The target is the flagellar FliJ protein from an unclassified Ruminococcus.

Target sequence: MKKFEFSLGRIRDYKNSILDKEKSVLAGLRMEQNNIEARIKELDNYEAELNAEMREKIRVGLSVGEIKMYEFKKNNIRDEKIALNHRLEFLAASIELQQKRMEKLKQETSSYDKLEEKQRAEYNAELLKEQEQVISEFISQKLIREKTN

Starting minibinder sequence: MEEERALWRMAARALKKLKATLRVFRKRRKAERLDGREDESGGAEEAERAAQRFVNRDFRYLARALKKEGKKELRRMLREGRDPEEEVREERRR

Predicted structure:
């Protein structure tokens, strides 16, 4: 009797390796999301500092060059936040997409695992029948020898 | 359910907006160089590099997530529609 072989085992192993890679992708997306949220907070803090600096300098008087410099910096902050918010939209959708893809892969590998479990049980049952038959034949031969004796 | 299709469409739309923002950054940095107002302290040049890296990474993610037919649709969605720069300018005005 042959050893137990699960014909879909290689496909399952391949899909499990893909699932492991997809877990790393999800972790990366979430880490990037956290980084962008932290960067937005940094930009908010920096803008608050610029506003406070402007308020203090208004008392002394701002040159035209200083006004343009503050306007330039605040516009850059605004523009970066716009880009970061677009990135957050991308990440939110991508994280959900990644989760659904991983759930589908998990369902597939679980299906293969259940099939392997079923096939292994059938194999073990068949192996037991063969062992019982060998034992039964041995007992019968022993009885025949004892009768003839 | 069409949740998966809706999700990658949302991601593609966000990527389209990010590409448009990159073009705006490039135009501003070019104008600043012509005015002699280059700023090393993390101005337009660094924001442009970051946005370009984001665009490249985001495109690779969606391309890996989609089959061949989906990749063609993704490229089409990124080219179709209104001028992306106009969409970014409208958002800035808000």
């Amino acid at each position: 009797m042959k050893k137990f072989e699960f014909s879909l085992g290689r496909i399952r192993d391949y899909k499990n390796s893909i699932l492991d890679k997809e877990k790393s992708v999800l972790a990366g997306l979430r880490m990037e999301q956290n980084n962008i949220e932290a960067r937005i907070k940094e930009l908010d803090n920096y803008e608050a500092e610029l506003n406070a600096e402007m308020r203090e300098k208004i008392r002394v008087g701002l040159s035209v060059g200083e006004i343009k410099m503050y306007e330039f910096k605040k516009n850059n902050i605004r523009d970066e936040k716009i880009a970061l918010n677009h990135r957050l939209e991308f990440l939110a959708a991508s994280i959900e997409l990644q989760q659904k893809r991983m759930e589908k892969l998990k369902q597939e590998t679980s299906s293969y695992d259940k099939l392997e479990e079923k096939q292994r049980a059938e194999y073990n049952a068949e192996l037991l029948k063969e062992q019982e038959q060998v034992i039964s034949e041995f007992i019968s031969q022993k009885l025949i020898r004892e009768k003839t004796n | 359910m069409e949740e998966e299709r809706a999700l990658w469409r949302m991601a593609a739309r966000a990527l389209k907006k990010l590409k448009a923002t990159l073009r705006v950054f490039r135009k501003r940095r070019k104008a600043e160089r012509l005015d002699g107002r280059e700023d090393e302290s993390g101005g337009a040049e660094e924001a442009e590099r970051a946005a370009q890296r984001f665009v490249n990474r985001d495109f690779r993610y969606l391309a890996r997530a989609l089959k061949k037919e989906g990749k063609k649709e993704l490229r089409r969605m990124l080219r179709e529609g209104r001028d992306p720069e106009e969409e970014v300018r409208e958002e800035r005005r808000r």

All structures and outcomes here come from prediction, not from measurement.

The first variant is p.Phe25Arg + p.Ala65Pro. In the starting design, Phe25 in binder helix 1 rests against target Asp79 and Ala83, and Ala65 in helix 2 makes a backbone hydrogen bond to target Arg101. If these replacements are introduced, binding is predicted to weaken greatly. The variant cannot be placed on the target with confidence. Arginine puts a charge where a nonpolar ring sat, and proline tends to break helices, so either could be responsible.

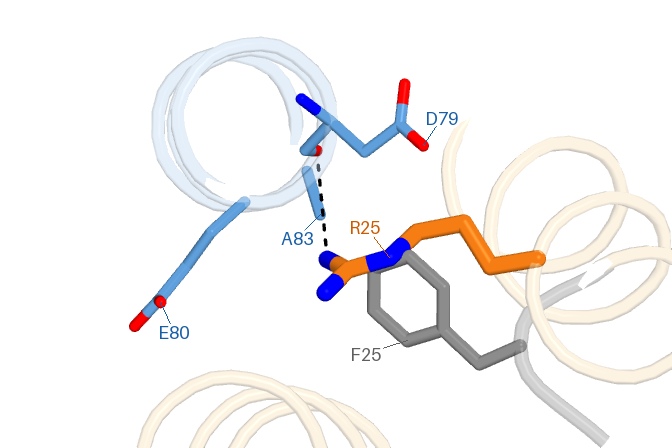
Close-up of p.Phe25Arg with target Asp79, Glu80 and Ala83, showing the old side chain in gray, the new one in orange and target residues in blue. Dashes in these pictures mark polar contacts in a single prediction; some don't hold up in repeat predictions, and the text doesn't count them.

The replacement p.Leu7Met alters a helix 1 leucine that lies against target Glu96, Leu97 and Lys100. With it in place, the binder is expected to hold the target more loosely than the starting design does. No reliable bound arrangement emerges. Both residues are hydrophobic, which suggests that the branched, less flexible shape of leucine matters here.

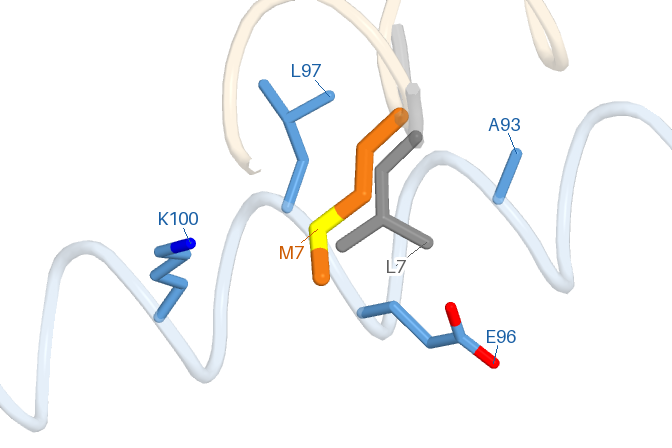
The p.Leu7Met site with target Ala93, Glu96, Leu97 and Lys100.

In helix 4, p.Arg92Leu replaces an arginine that touches target Asp79 and Ile82, forms a salt bridge with that aspartate and makes a backbone hydrogen bond to target Arg78. The variant's predicted affinity is far lower than that of the starting design. Its position on the target is uncertain. Leucine cannot pair with a carboxylate, so loss of the salt bridge is a plausible cause.

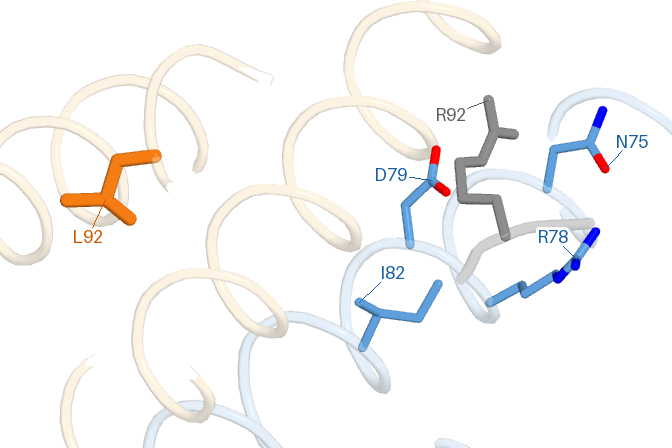
The p.Arg92Leu variant laid onto the earlier design's pose, with target Asn75, Arg78, Asp79 and Ile82.

The variant p.Gly43Glu changes a helix 2 glycine that has no consistent contact with the target. In the prediction, it makes for a far better binder, and it becomes the current lead. The new glutamate only grazes target Tyr46, which hardly explains so large a gain. Glycine is flexible and favors helices much less than glutamate does, so the benefit may come from a steadier helix 2.

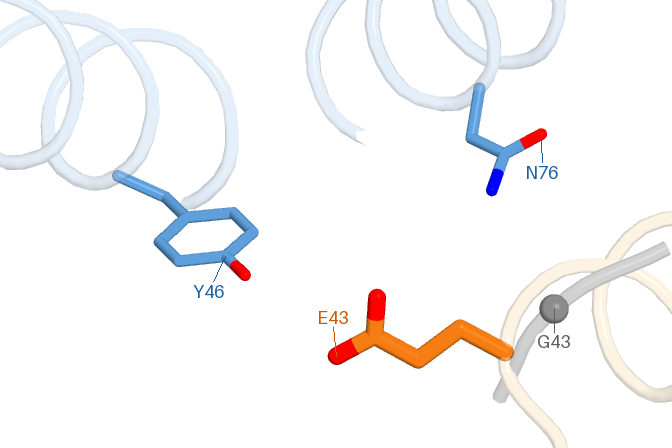
The p.Gly43Glu site with target Tyr46 and Asn76.

With Glu43 carried forward, p.Arg64Leu replaces another helix 2 residue that has no regular partner on the target. If it is introduced, modelled binding weakens sharply. The leucine finds no steady partner either. Elsewhere, binder Trp8 meets target Leu97 and binder Leu18 meets target His86, while binder Tyr61 loses its hydrogen bond to the backbone of target Ser94. The harm seems indirect, perhaps through a change in how helix 2 is seated.

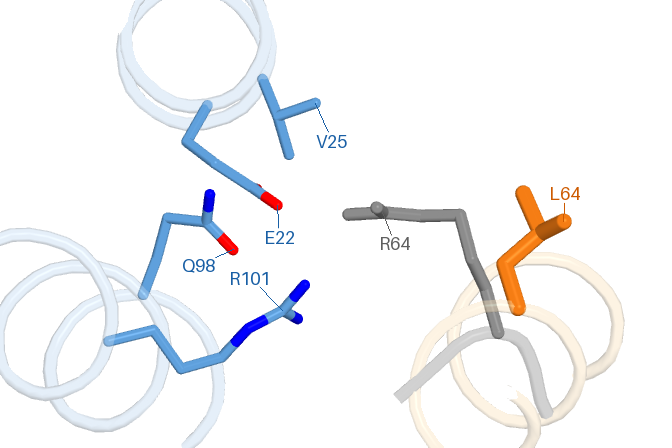
Close-up of p.Arg64Leu with target Glu22, Val25, Gln98 and Arg101.

The pair p.Ala47Leu + p.Phe54Leu also lies in helix 2. In the current lead, Ala47 touches target Glu80, and Phe54 sits against target Ile36, Leu84 and Arg87. Once both are replaced, the binder is predicted to bind much more loosely. Leu47 has no lasting target contact, Leu54 keeps only target Arg87, and binder Glu32 parts from target Phe72. Leucine may be too small to span the surface that the ring covered, though this variant does not separate the two replacements.

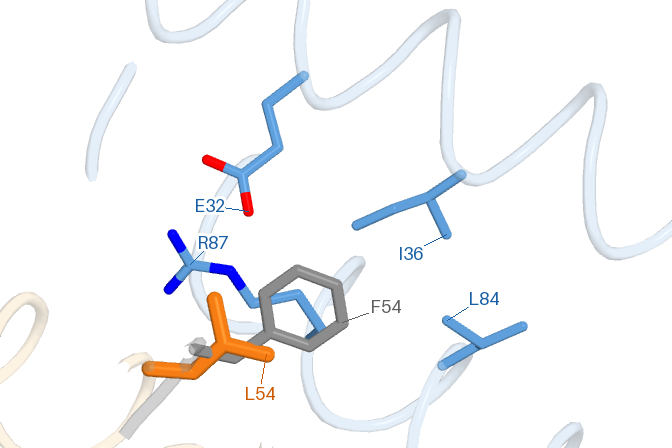
The p.Phe54Leu site with target Glu32, Ile36, Leu84 and Arg87.

In p.Arg28Ile + p.Ala65Lys, the outgoing helix 1 arginine lies against target Asp79 in a salt bridge and hydrogen-bonds to target Asn76, while the alanine just brushes target Arg101. Compared with the current lead, the variant has a far lower computed affinity. No trustworthy pose is found. Isoleucine cannot make the polar bonds of arginine, and lysine may be repelled by target Arg101, so both could contribute.

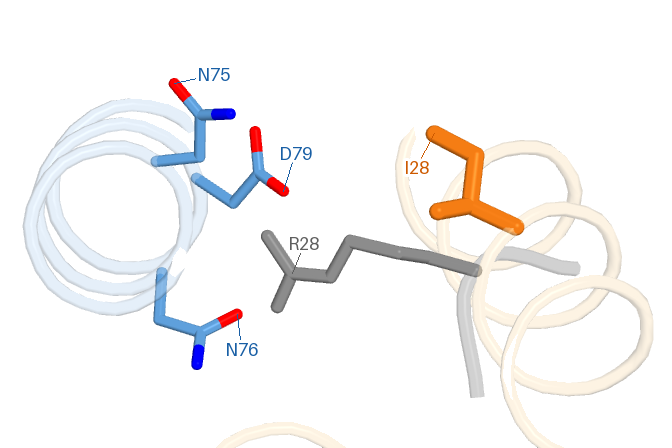
Close-up of p.Arg28Ile with target Asn75, Asn76 and Asp79.

Near the start of helix 1, p.Glu4Lys reverses the charge of a residue that contacts target Leu97 and Lys100 and forms a salt bridge with target Lys104. The replacement is predicted to make for a far worse binder. The pose shifts, and the new lysine is left skimming target Leu97. Repulsion from the two target lysines is a likely reason.

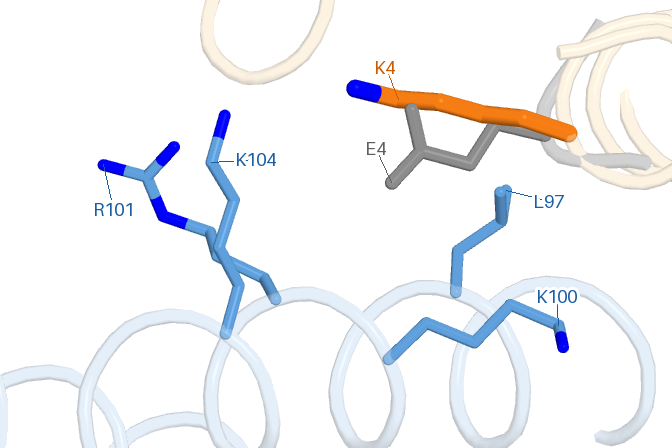
The p.Glu4Lys site with target Leu97, Lys100, Arg101 and Lys104.

The replacement p.Phe25Tyr adds a hydroxyl to the binder ring that rests on target Asp79 and Ala83. If it is introduced, binding is expected to weaken greatly. The complex can no longer be modelled with confidence. The hydroxyl may lack room or be costly to bury, and a preference for a nonpolar side chain would also fit the earlier variant with arginine here.

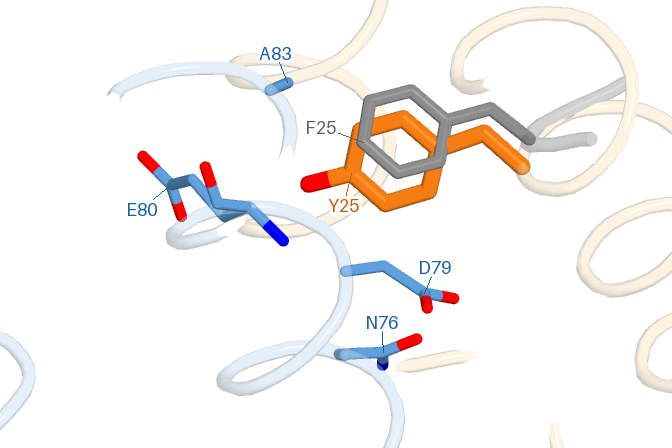
Close-up of p.Phe25Tyr with target Asn76, Asp79, Glu80 and Ala83.

The variant p.Leu18Tyr + p.Asp58Ser involves two helices. Leu18 in helix 1 touches target Ala83, and Asp58 in helix 2 lies against target Arg87 and Phe90, forming a salt bridge with the arginine. Once both are replaced, the binder is predicted to bind more tightly, and this variant becomes the current lead.

Tyr18 reaches across target Ala83, His86 and Arg87, while Ser58 keeps only target Phe90. Binder Trp8 gains contact with target Leu97, and binder Phe54 with target Glu32 and Phe90. In exchange, binder Leu7, Glu32 and Tyr61 lose touch with target Lys100, Phe72 and Phe90, respectively. Broader aromatic packing may outweigh the lost salt bridge, but neither replacement can be credited alone.

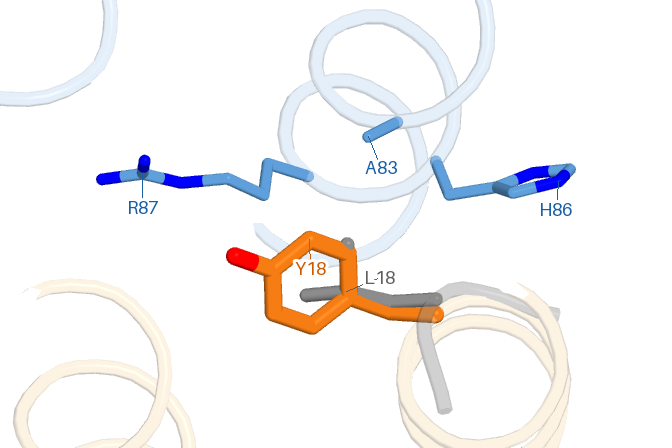
The p.Leu18Tyr site with target Ala83, His86 and Arg87.

On a binder now carrying Tyr18, Glu43 and Ser58, p.Phe54Asn removes the ring that contacts target Glu32, Arg87 and Phe90. The variant's modelled affinity is far below that of the current lead. Asparagine retains only target Arg87, and the binder shifts on the target. A small polar side chain probably cannot supply the broad nonpolar surface that holds helix 2 in place.

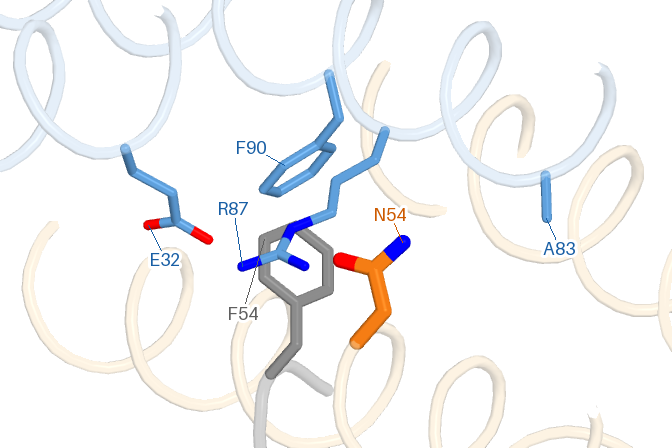
Close-up of p.Phe54Asn with target Glu32, Ala83, Arg87 and Phe90.

The replacement p.Glu32Leu concerns the binder's own Glu32, in helix 1, which makes only glancing contact with target Phe72. It makes for an essentially unchanged binder in the prediction and is not kept. Leucine touches that ring just as lightly. Binder Glu4 gains a salt bridge to target Lys104, while binder Thr21 loses a hydrogen bond to target His86. The position seems too peripheral for added hydrophobicity to help.

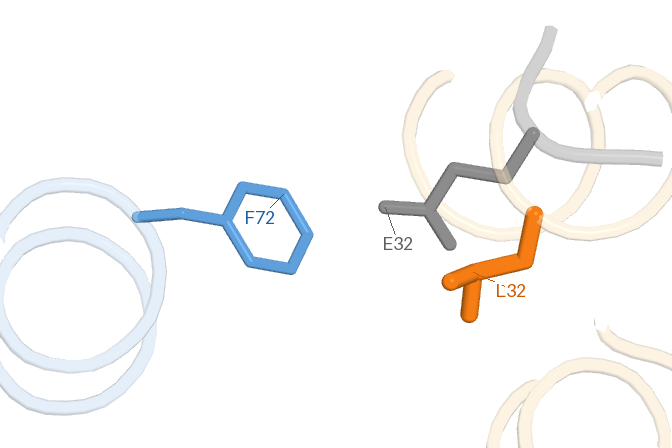
The p.Glu32Leu site with target Phe72, the old binder laid onto the new pose.

In p.Tyr18Ile + p.Ala65Val, the outgoing tyrosine covers target Ala83, His86 and Arg87, and the alanine rests on target Arg101. If the pair is introduced, predicted binding stays about the same, and the current lead stands. Ile18 keeps target His86 and Arg87, and Val65 keeps target Arg101. Binder Phe25 picks up target Glu80 and Ala83, and binder Arg28 hydrogen-bonds to target Asn76, but binder Trp8 leaves target Leu97 and binder Thr21 loses its bond to target His86. These changes may cancel out, and they suggest that position 18 need not be aromatic.

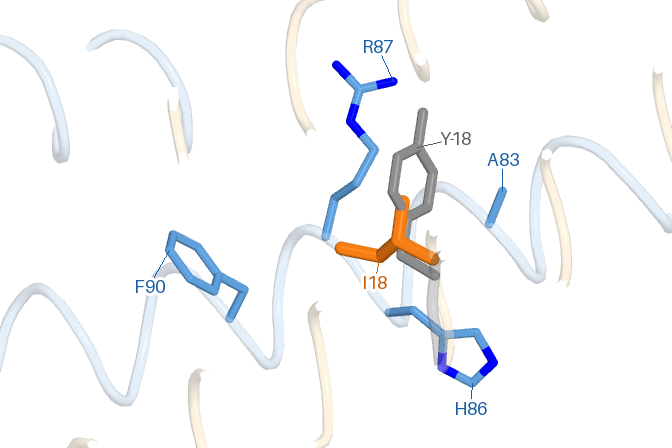
Close-up of p.Tyr18Ile with target Ala83, His86, Arg87 and Phe90.

Both replacements in p.Leu15Gln + p.Phe25Pro fall in helix 1, where Leu15 scarcely reaches target Phe90 and Phe25 leans on target Asp79. With the two in place, the binder is expected to bind far more loosely. It has no dependable pose. Proline probably distorts the helix as well as removing the ring, although the polar glutamine may share the blame.

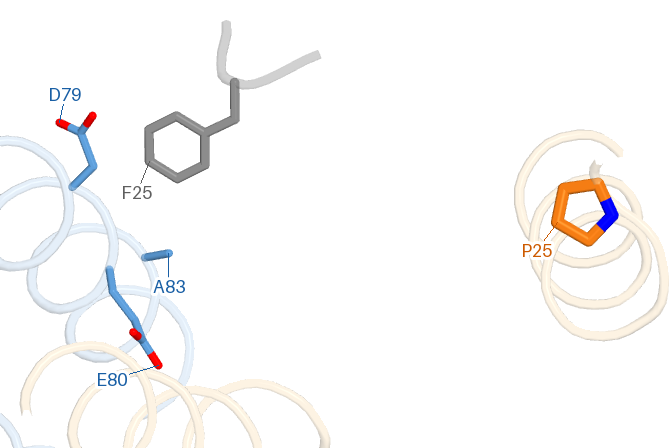
The p.Phe25Pro site with target Asp79, Glu80 and Ala83, the variant laid onto the earlier design's pose.

On its own, p.Ala47Leu changes a helix 2 alanine that has no stable target contact in the current lead. Computed affinity is about the same, and the replacement is not carried forward. The leucine only just reaches target Glu80. This tolerance points to p.Phe54Leu as the harmful half of the earlier pair, although the surrounding design has since changed.

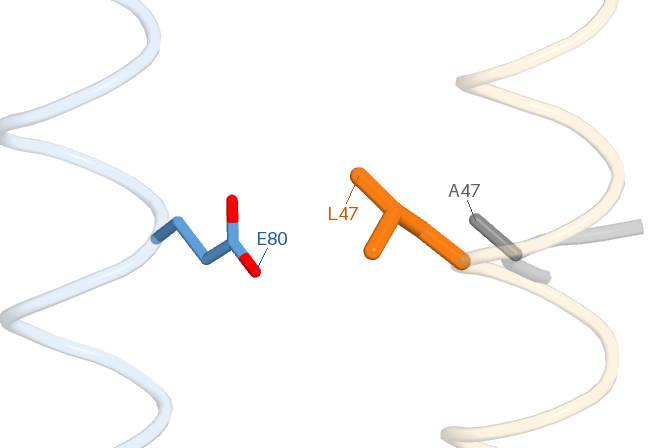
Close-up of p.Ala47Leu with target Glu80.

The single replacement p.Phe54Leu takes away the ring lying against target Glu32, Arg87 and Phe90. It is predicted to make for a far worse binder. No bound position can be assigned with confidence. Since leucine and asparagine both fare badly, hydrophobicity alone appears insufficient, and the size and flat face of phenylalanine probably matter.

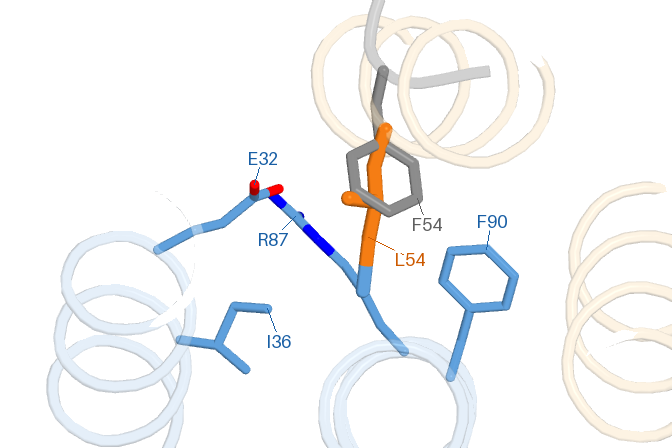
The p.Phe54Leu site with target Glu32, Ile36, Arg87 and Phe90.

One turn earlier in helix 2, p.Ala50Leu enlarges a residue with no persistent target contact. If it is introduced, binding is expected to stay about the same, so the current lead is retained. The leucine does not engage the target either, though binder Glu4 gains a salt bridge to target Lys104. The extra bulk seemingly has no target surface to meet.

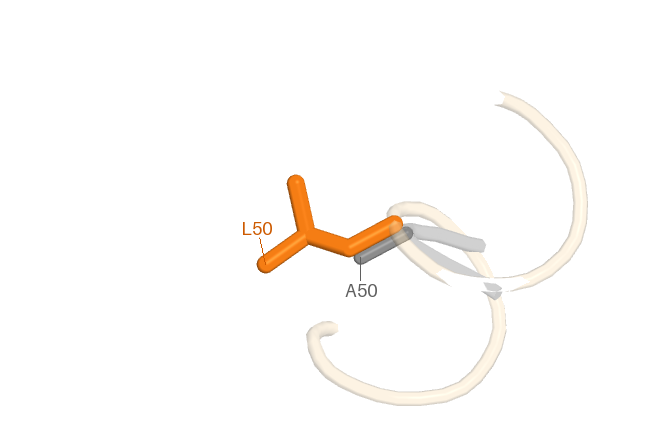
Close-up of p.Ala50Leu, with no target residue near enough to be drawn.

The variant p.Leu7Arg puts a charge in place of the helix 1 leucine that now contacts target Glu96 and Leu97. Once it is made, the binder is predicted to bind much more loosely. Arginine keeps both contacts and adds a salt bridge to target Glu96. Binder Phe25 gains target Ala83, while binder Thr21 loses its hydrogen bond to target His86. The local contacts do not explain the drop, but together with the methionine result it suggests that this site prefers compact leucine to a long, flexible chain.

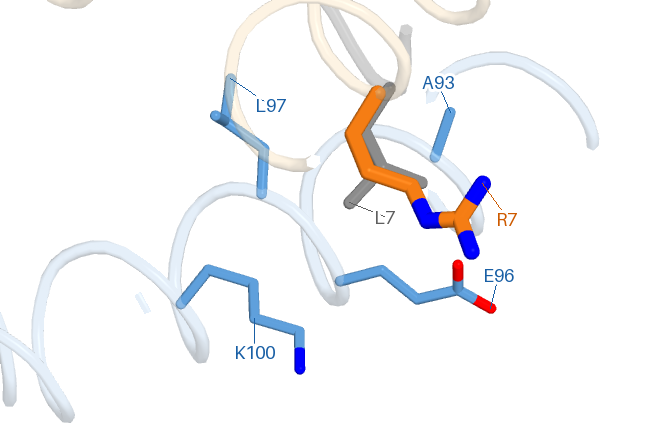
The p.Leu7Arg site with target Ala93, Glu96, Leu97 and Lys100.

The best design overall is p.Leu18Tyr + p.Gly43Glu + p.Asp58Ser. Its interface is modelled with confidence, and it is predicted to be a far better binder than the starting design.

Final sequence: MEEERALWRMAARALKKYKATLRVFRKRRKAERLDGREDESGEAEEAERAAQRFVNRSFRYLARALKKEGKKELRRMLREGRDPEEEVREERRR

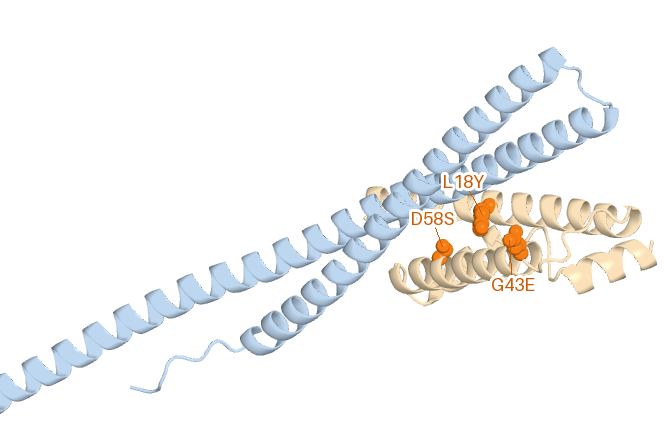
The whole final complex, with the target in pale blue, the binder in pale orange and the side chains that differ from the start as orange spheres.

Against this target, the predictions favor a binder that lays helices 1 and 2 along the helical stretch from target Asp79 to Arg101, with nonpolar packing in the middle. Binder position 54 does best as phenylalanine, joining binder Ala11, Ala14, Ser58 and Leu62 around target Phe90. Leucine is favored at binder position 7, beside target Leu97, and phenylalanine at 25, beside target Asp79. Binder Tyr18, over target His86 and Arg87, is favored in combination with Ser58, and isoleucine there does about as well when accompanied by Val65. Binder Tyr61, never varied, adds packing and hydrogen bonds around target Ser94 and Gln98.

Around this core, the predictions favor complementary charges: binder Glu3 and Glu4 near target Lys100 and Lys104, and binder Lys17, Arg28 and Arg57 opposite target Glu89, Asp79 and Glu32, respectively, although only Glu4 among these is tested alone. They also favor glutamate over glycine at binder position 43 and arginine over leucine at 64 and 92, even though none of these makes a firm target contact in the final design. Leucine at binder positions 32, 47 or 50 brings no predicted gain. The changes to avoid are a smaller side chain at 54, a long flexible one at 7, a positive charge at 4, added polarity at 25 and, probably, proline within either contacting helix.